# Mutating a nanobody against an RNA polymerase alpha domain protein

The starting design is a nanobody for which no reliable pose on the target emerges. That target is an RNA polymerase alpha subunit C-terminal domain-containing protein from Sphingobacteriaceae.

Target sequence: MPYAEIILNTPITGLEFSEEFKRKAMQLGFHSLTGLLEHQPSELLKFPGFGYRMLTEYISFMEKEKLGKYIMP

Starting nanobody: QVQLQESGGGLVQPGGSLRLSCAASGSISSSNIMGWYRQAPGKQREPVAISVSERNLEYAEPVKGRFTISRDNAQNKVYLQMNSLKPEDTAVYYCWLFDLRTGRFSWGQGTQVTVSS

Predicted complex (target, then binder):
């Protein structure tokens, strides 16, 4: 599998996110990056508990893994 | 890659106000997430404010009610209005931009804010 496909299919709890991010993602039903990628960043901010810290951690992780262009405008 | 340059920092007394500006070298649009972070000497950088769109704004808890982020896409600028300044707000303030089209960050070079009597 291509490296990107491996990261996209790895459970969020198995990725290098903070424990707070993992807990909130699970509470919202986000188990993988593909679930997050189904939403625009403006839509993500409407979920309860998905604020500045969650969004900046998410987009920072995606840029670090060279997956930032997968995020919908 | 967009280049960013901050301005508007300076020395101000507690309770005072400053407005920071961040000039972008390229067009700013709805495809850009923008924000501010700050870093005091010997401390880790910390978030200040984020703008996902003109209406989707979020602030760090220590600055809520005192700071306002805004954009002027026509002038390719982002602003941070800082009111009721405290000595704890002393830091270098950096603007940043995440370009959703390329998935890449751009960071400014910073502007110093000093809040002291």
């Amino acid at each position: 599998m291509p490296y990107a496909e491996i990261i996209l299919n790895t459970p969020i709890t198995g990725l290098e996110f903070s424990e707070e991010f993992k807990r909130k993602a699970m509470q919202l039903g986000f188990h993988s990056l593909t679930g997050l990628l189904e939403h625009q960043p403006s839509e993500l901010l409407k979920f309860p508990g998905f604020g500045y810290r969650m969004l900046t951690e998410y987009i920072s992780f995606m840029e670090k893994e060279k997956l930032g262009k997968y995020i919908m405008p | 890659q967009v280049q960013l340059q901050e301005s508007g920092g300076g020395l101000v007394q507690p309770g005072g106000s400053l407005r920071l500006s961040c000039a972008a070298s390229g067009s700013i649009s709805s495809s850009n997430i923008m924000g501010w972070y700050r870093q005091a000497p010997g401390k880790q950088r910390e978030p200040v404010a984020i703008s996902v769109s003109e209406r989707n704004l979020e602030y760090a808890e220590p600055v809520k009610g005192r700071f306002t982020i805004s954009r002027d896409n026509a002038q390719n600028k982002v602003y941070l209005q800082m009111n009721s300044l405290k000595p704890e707000d002393t830091a270098v303030y950096y603007c940043w931009l995440f370009d959703l089209r390329t998935g890449r960050f751009s960071w400014g070079q910073g502007t110093q804010v000093t809040v002291s009597s």

All structures and effects here come from computer predictions of the interface, not from measurement. Numbering is sequential along each chain, without an antibody scheme. Each mutant is built on and compared with the baseline, the best design so far.

## N56T/L100F

Q: What does N56T/L100F do to the starting design?

A: It is predicted to strengthen binding and becomes the baseline. A defined pose appears, with CDR2's T56 against target S42 and L45, and CDR3's F100 against target P41, I71, M72 and P73. An aromatic ring plausibly suits that nonpolar patch, though neither mutation is tested alone.

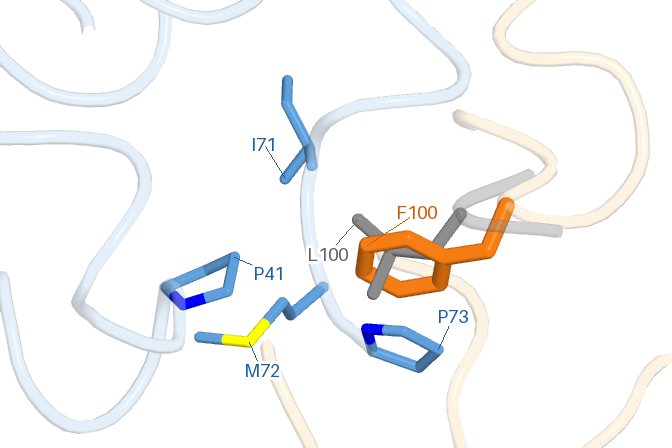
L100F beside target P41, I71, M72 and P73, with the old side chain gray, the new one orange and target residues blue. Each close-up shows one of several predicted models, with close polar atoms joined by dashes; some don't hold up in repeat predictions, and the text doesn't count them.

## F100Y/F105E

Q: How does F100Y/F105E fare in CDR3?

A: Predicted affinity decreases sharply, and the pose becomes uncertain. Position 100 gains only a hydroxyl, but 105 loses a ring lying against target I59, S60 and E63. A glutamate there may repel E63.

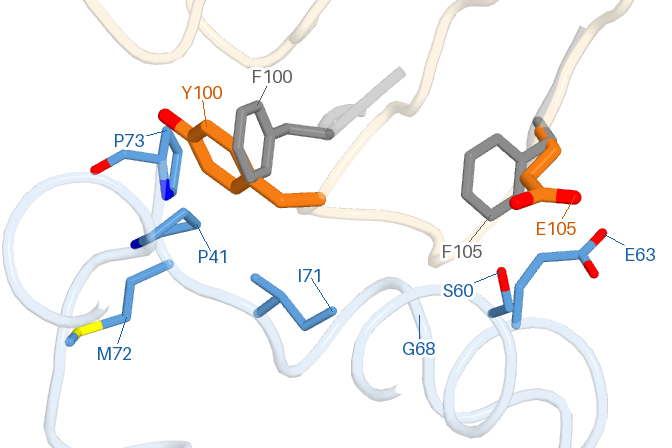
F100Y/F105E overlaid on the baseline pose, near target P41, S60, E63 and P73.

## I33T/I50D

Q: What happens with I33T/I50D?

A: This mutant is expected to be a much weaker binder, with no settled placement. In the baseline, CDR1's I33 touches target P41 and CDR2's I50 touches target Y52. Polar replacements probably pack poorly against those rings.

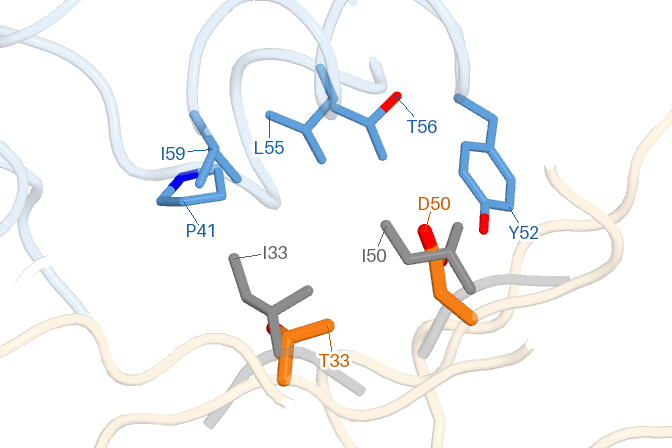
I33T/I50D overlaid on the baseline pose, near target P41, Y52 and L55.

## F98R/G103D

Q: What follows from F98R/G103D in CDR3?

A: The pair is predicted to be very harmful and leaves no dependable pose. Binder F98 rests on target I59, G68 and I71, a nonpolar surface ill suited to arginine. Binder G103 only grazes target E63, G68 and K69, but aspartate could restrict the loop's shape.

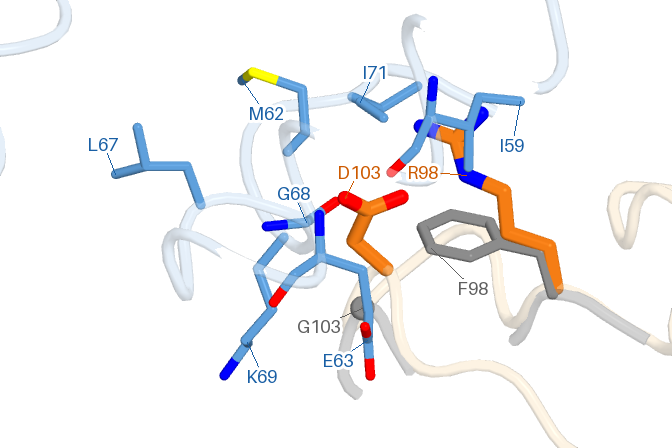
F98R/G103D overlaid on the baseline pose, near target I59, E63, K69 and I71.

## F98L/R104L

Q: How do the two leucines of F98L/R104L perform?

A: They are predicted to weaken binding greatly, and docking becomes unreliable. Leucine keeps position 98 hydrophobic but lacks the broad ring that meets target I59 and I71. Binder R104 also gives up its salt bridge to target E63, so either loss could matter.

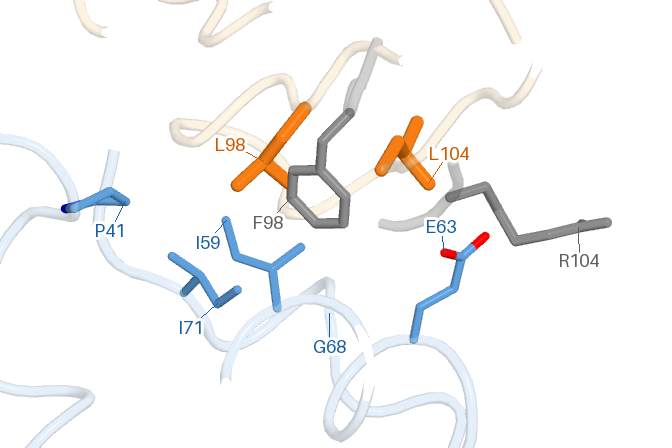
F98L/R104L with target I59, E63, G68 and I71.

## W96F/F105Y

Q: What comes of exchanging aromatics in W96F/F105Y?

A: Predicted affinity drops steeply, with no clear pose remaining. CDR3's W96 lies against target T56, which a smaller ring may fail to reach. Tyrosine at 105 adds a hydroxyl that may fit poorly near target I59, S60 and E63.

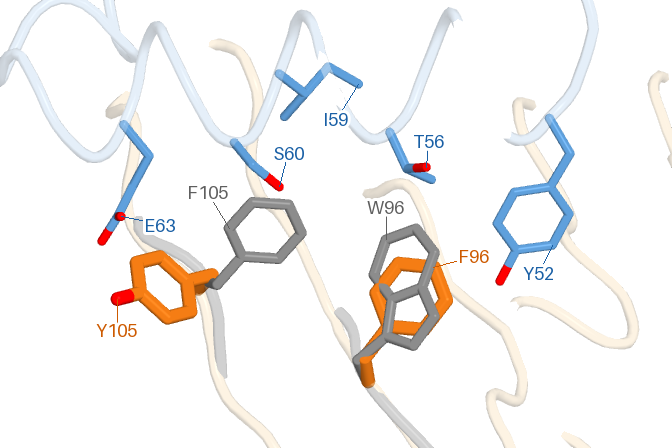
W96F/F105Y overlaid on the baseline pose, near target T56, I59, S60 and E63.

## I33Y/T102D

Q: What is the effect of I33Y/T102D?

A: A far weaker binder is expected, and its position is unresolved. Tyrosine may be too bulky where binder I33 meets target P41. CDR3's T102 just brushes target K69, and any attraction between aspartate and that lysine fails to rescue the pair.

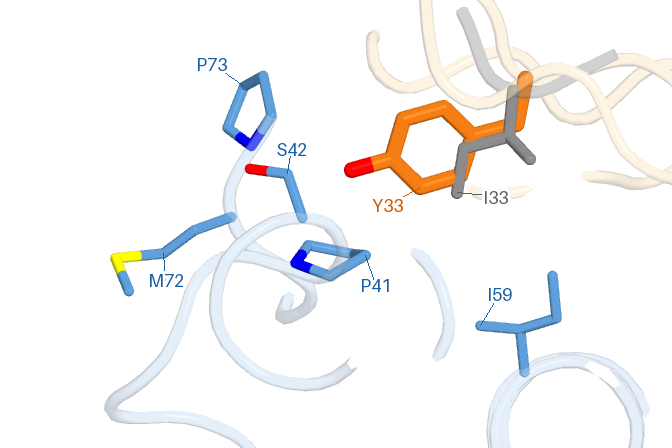
I33Y with target P41, S42 and I59.

## V52I/F100L

Q: Where does V52I/F100L leave the design?

A: Binding is predicted to weaken severely, and the pose is lost. CDR2's V52 sits against target P41, S42 and L45, where an extra carbon may crowd. Restoring leucine at 100 also removes the ring from the patch around target M72.

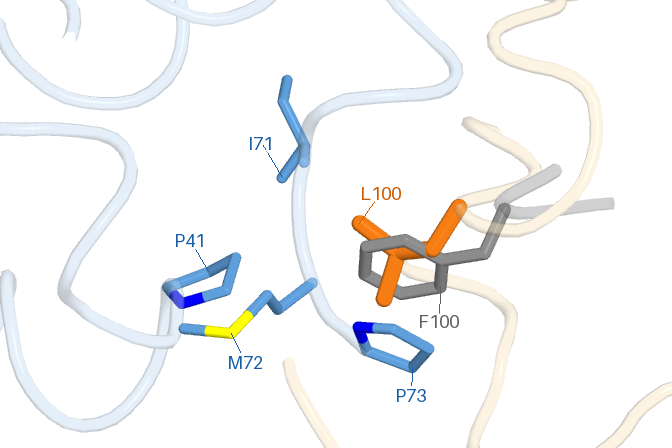
F100L overlaid on the baseline pose, near target P41, I71, M72 and P73.

## T56I/F98V

Q: What does T56I/F98V bring?

A: It is predicted to be highly harmful, giving no convincing complex. Binder T56 loses its hydroxyl beside target S42 and L45. Valine at 98 is probably too short to cover target I59, G68 and I71 as phenylalanine does.

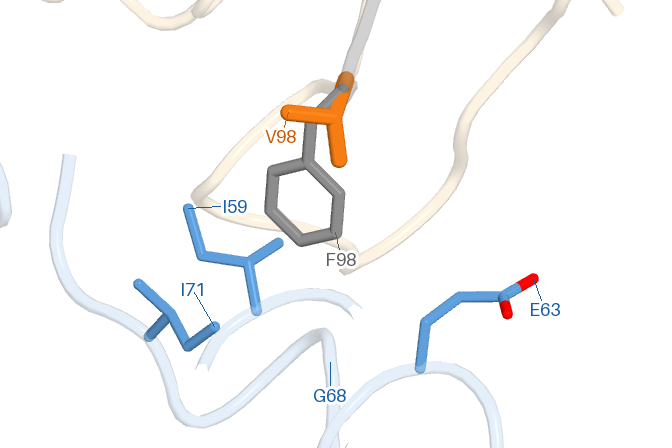
F98V overlaid on the baseline pose, near target I59, G68 and I71.

## I33V/F98V

Q: And with I33V/F98V?

A: Predicted affinity decreases greatly, again without a firm pose. Trimming binder I33 may loosen its contact with target P41. F98V is shared with the previous mutant, which casts suspicion on it without isolating it.

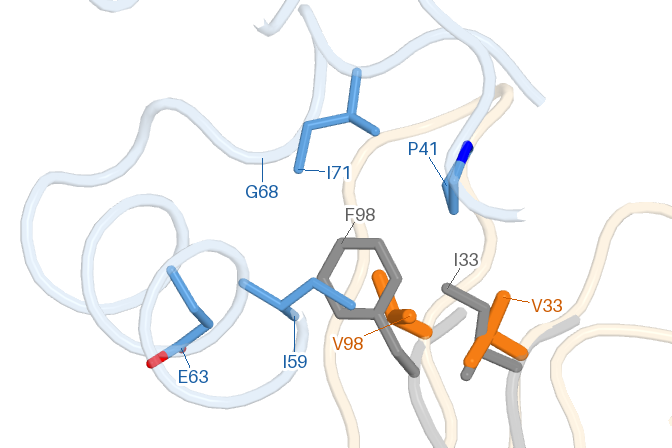
I33V/F98V with target P41, I59, G68 and I71.

## F98D/G103D

Q: How does the acidic pair F98D/G103D behave?

A: It is predicted to weaken binding drastically and cannot be placed reliably. Both aspartates would lie near target E63, and one replaces the ring covering target I59 and I71. Charge repulsion and lost packing are both plausible causes.

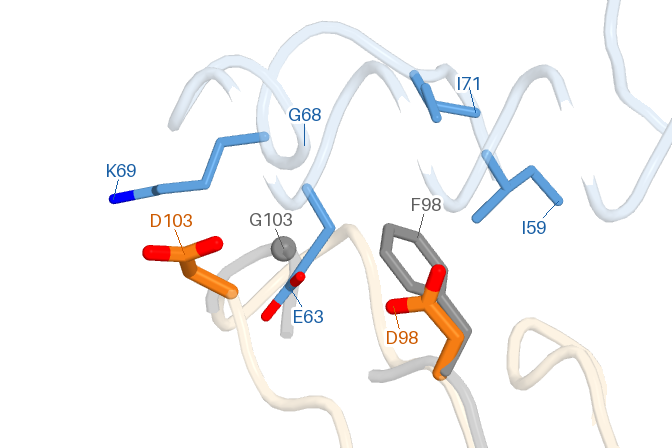
F98D/G103D overlaid on the baseline pose, near target I59, E63, K69 and I71.

## I50V/F105P

Q: What results from I50V/F105P?

A: This is expected to be a much weaker binder, with its orientation in doubt. Valine shortens the side chain touching target Y52. Proline removes the ring beside target I59, S60 and E63, and may distort CDR3's backbone.

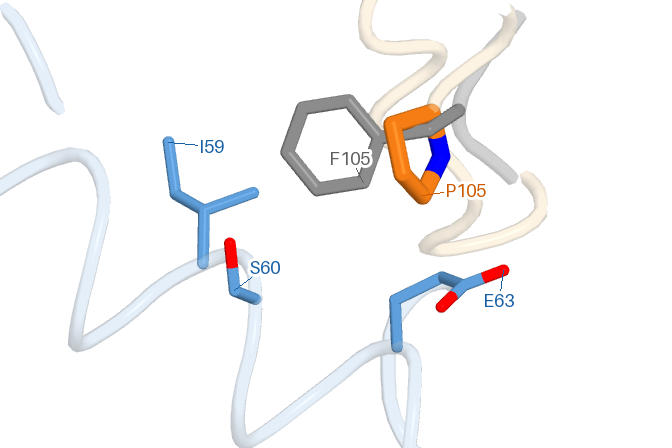
F105P overlaid on the baseline pose, near target I59, S60 and E63.

## E58D/F100Y

Q: What does E58D/F100Y do?

A: Predicted affinity increases greatly, making this the new baseline. In CDR2, E58 merely rests against target Y52, whereas the shorter D58 hydrogen-bonds to that residue's backbone and touches target L45. Binder Y100 keeps the contacts with target P41, I71, M72 and P73, while binder F105 gains a backbone hydrogen bond to target E63.

The added bonds may explain the gain, though neither mutation is isolated. Since Y100 is accommodated here, F105E looks the likelier problem in F100Y/F105E.

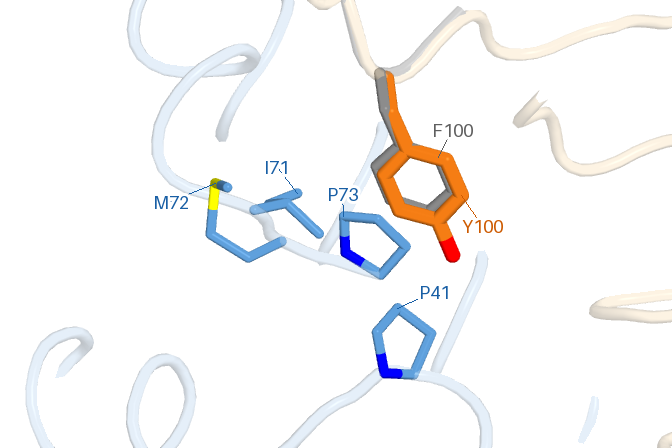
F100Y with target P41, I71, M72 and P73.

## R101A/F105V

Q: How does R101A/F105V compare with that baseline?

A: It is predicted to be helpful and is carried forward as the baseline. Binder A101 skims target K69 as arginine did, possibly with less charge repulsion. Binder V105 still touches target E63 but loses the backbone hydrogen bond and the contacts with I59 and S60.

Elsewhere, binder I50 gains target L55 and binder W96 gains target I59. In the framework, Y37 loses a hydrogen bond to target T56, and P47 leaves target R53. These mixed changes do not clearly explain the improvement.

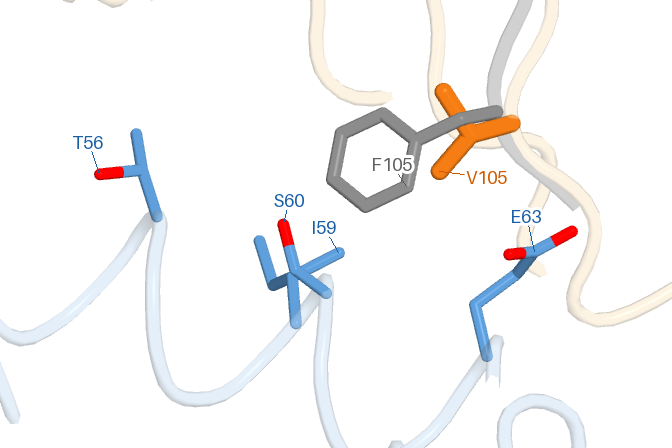
F105V with target T56, I59, S60 and E63.

## L57T/V105E

Q: What about L57T/V105E?

A: The pair is predicted to weaken binding sharply, and no trustworthy pose survives. CDR2's L57 has no consistent target contact, though it could support its loop. Glutamate at 105 again faces target E63, so repulsion is a reasonable inference.

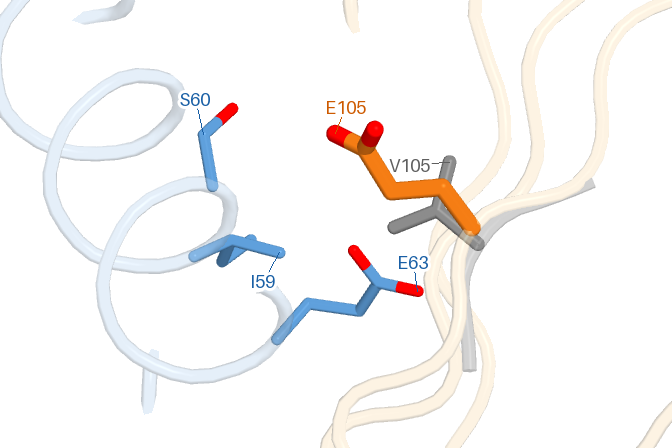
V105E overlaid on the baseline pose, near target I59, S60 and E63.

## Y100L/A101L

Q: What changes with Y100L/A101L?

A: Predicted affinity decreases substantially. Binder L100 retains target I71 and P73 but loses P41 and M72, while binder L101 only brushes target K69 and P73. A ring seems necessary to span this patch, consistent with the other designs carrying L100.

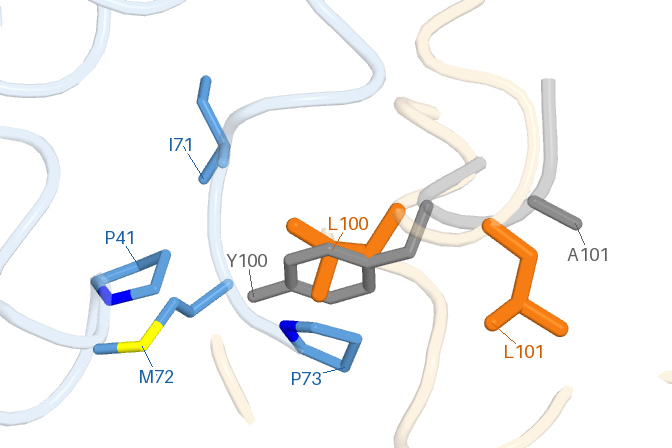
Y100L/A101L with target P41, I71, M72 and P73.

## The final design

The best design carries N56T/E58D/L100Y/R101A/F105V. It has a confidently modelled interface and is expected to be a much stronger binder than the start.

Final nanobody: QVQLQESGGGLVQPGGSLRLSCAASGSISSSNIMGWYRQAPGKQREPVAISVSERTLDYAEPVKGRFTISRDNAQNKVYLQMNSLKPEDTAVYYCWLFDYATGRVSWGQGTQVTVSS

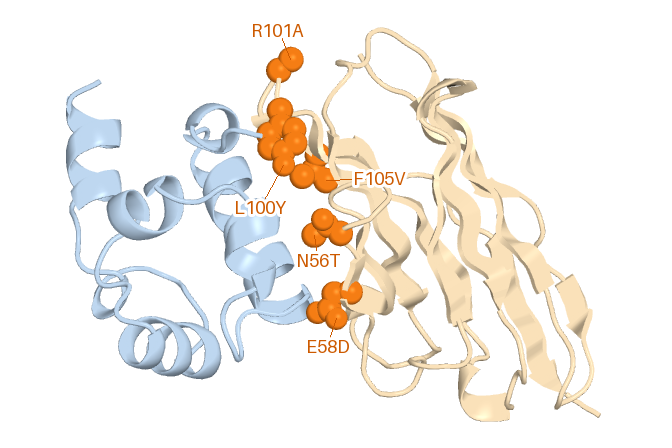
The final complex, with the target pale blue, the binder pale orange and side chains that differ from the start as orange spheres.

## What this target wants

The predictions favor an aromatic CDR3 on the target's nonpolar surface: binder W96 on I59, F98 on I59, G68 and I71, and tyrosine or phenylalanine at 100 across P41, I71, M72 and P73. Compact binder residues I33, V52 and T56 cover the target's P41, S42 and L45 region. Around target Y52, the favored arrangement combines packing by binder I50, P47 and A60 with a backbone hydrogen bond from D58. Small, uncharged side chains suit binder positions 101 and 105.

The predictions argue against replacing the rings at 98 or 100 with nonaromatic side chains, placing acids near target E63, or altering I33 and I50. Because every mutation comes paired with another, these preferences for individual positions remain inferences.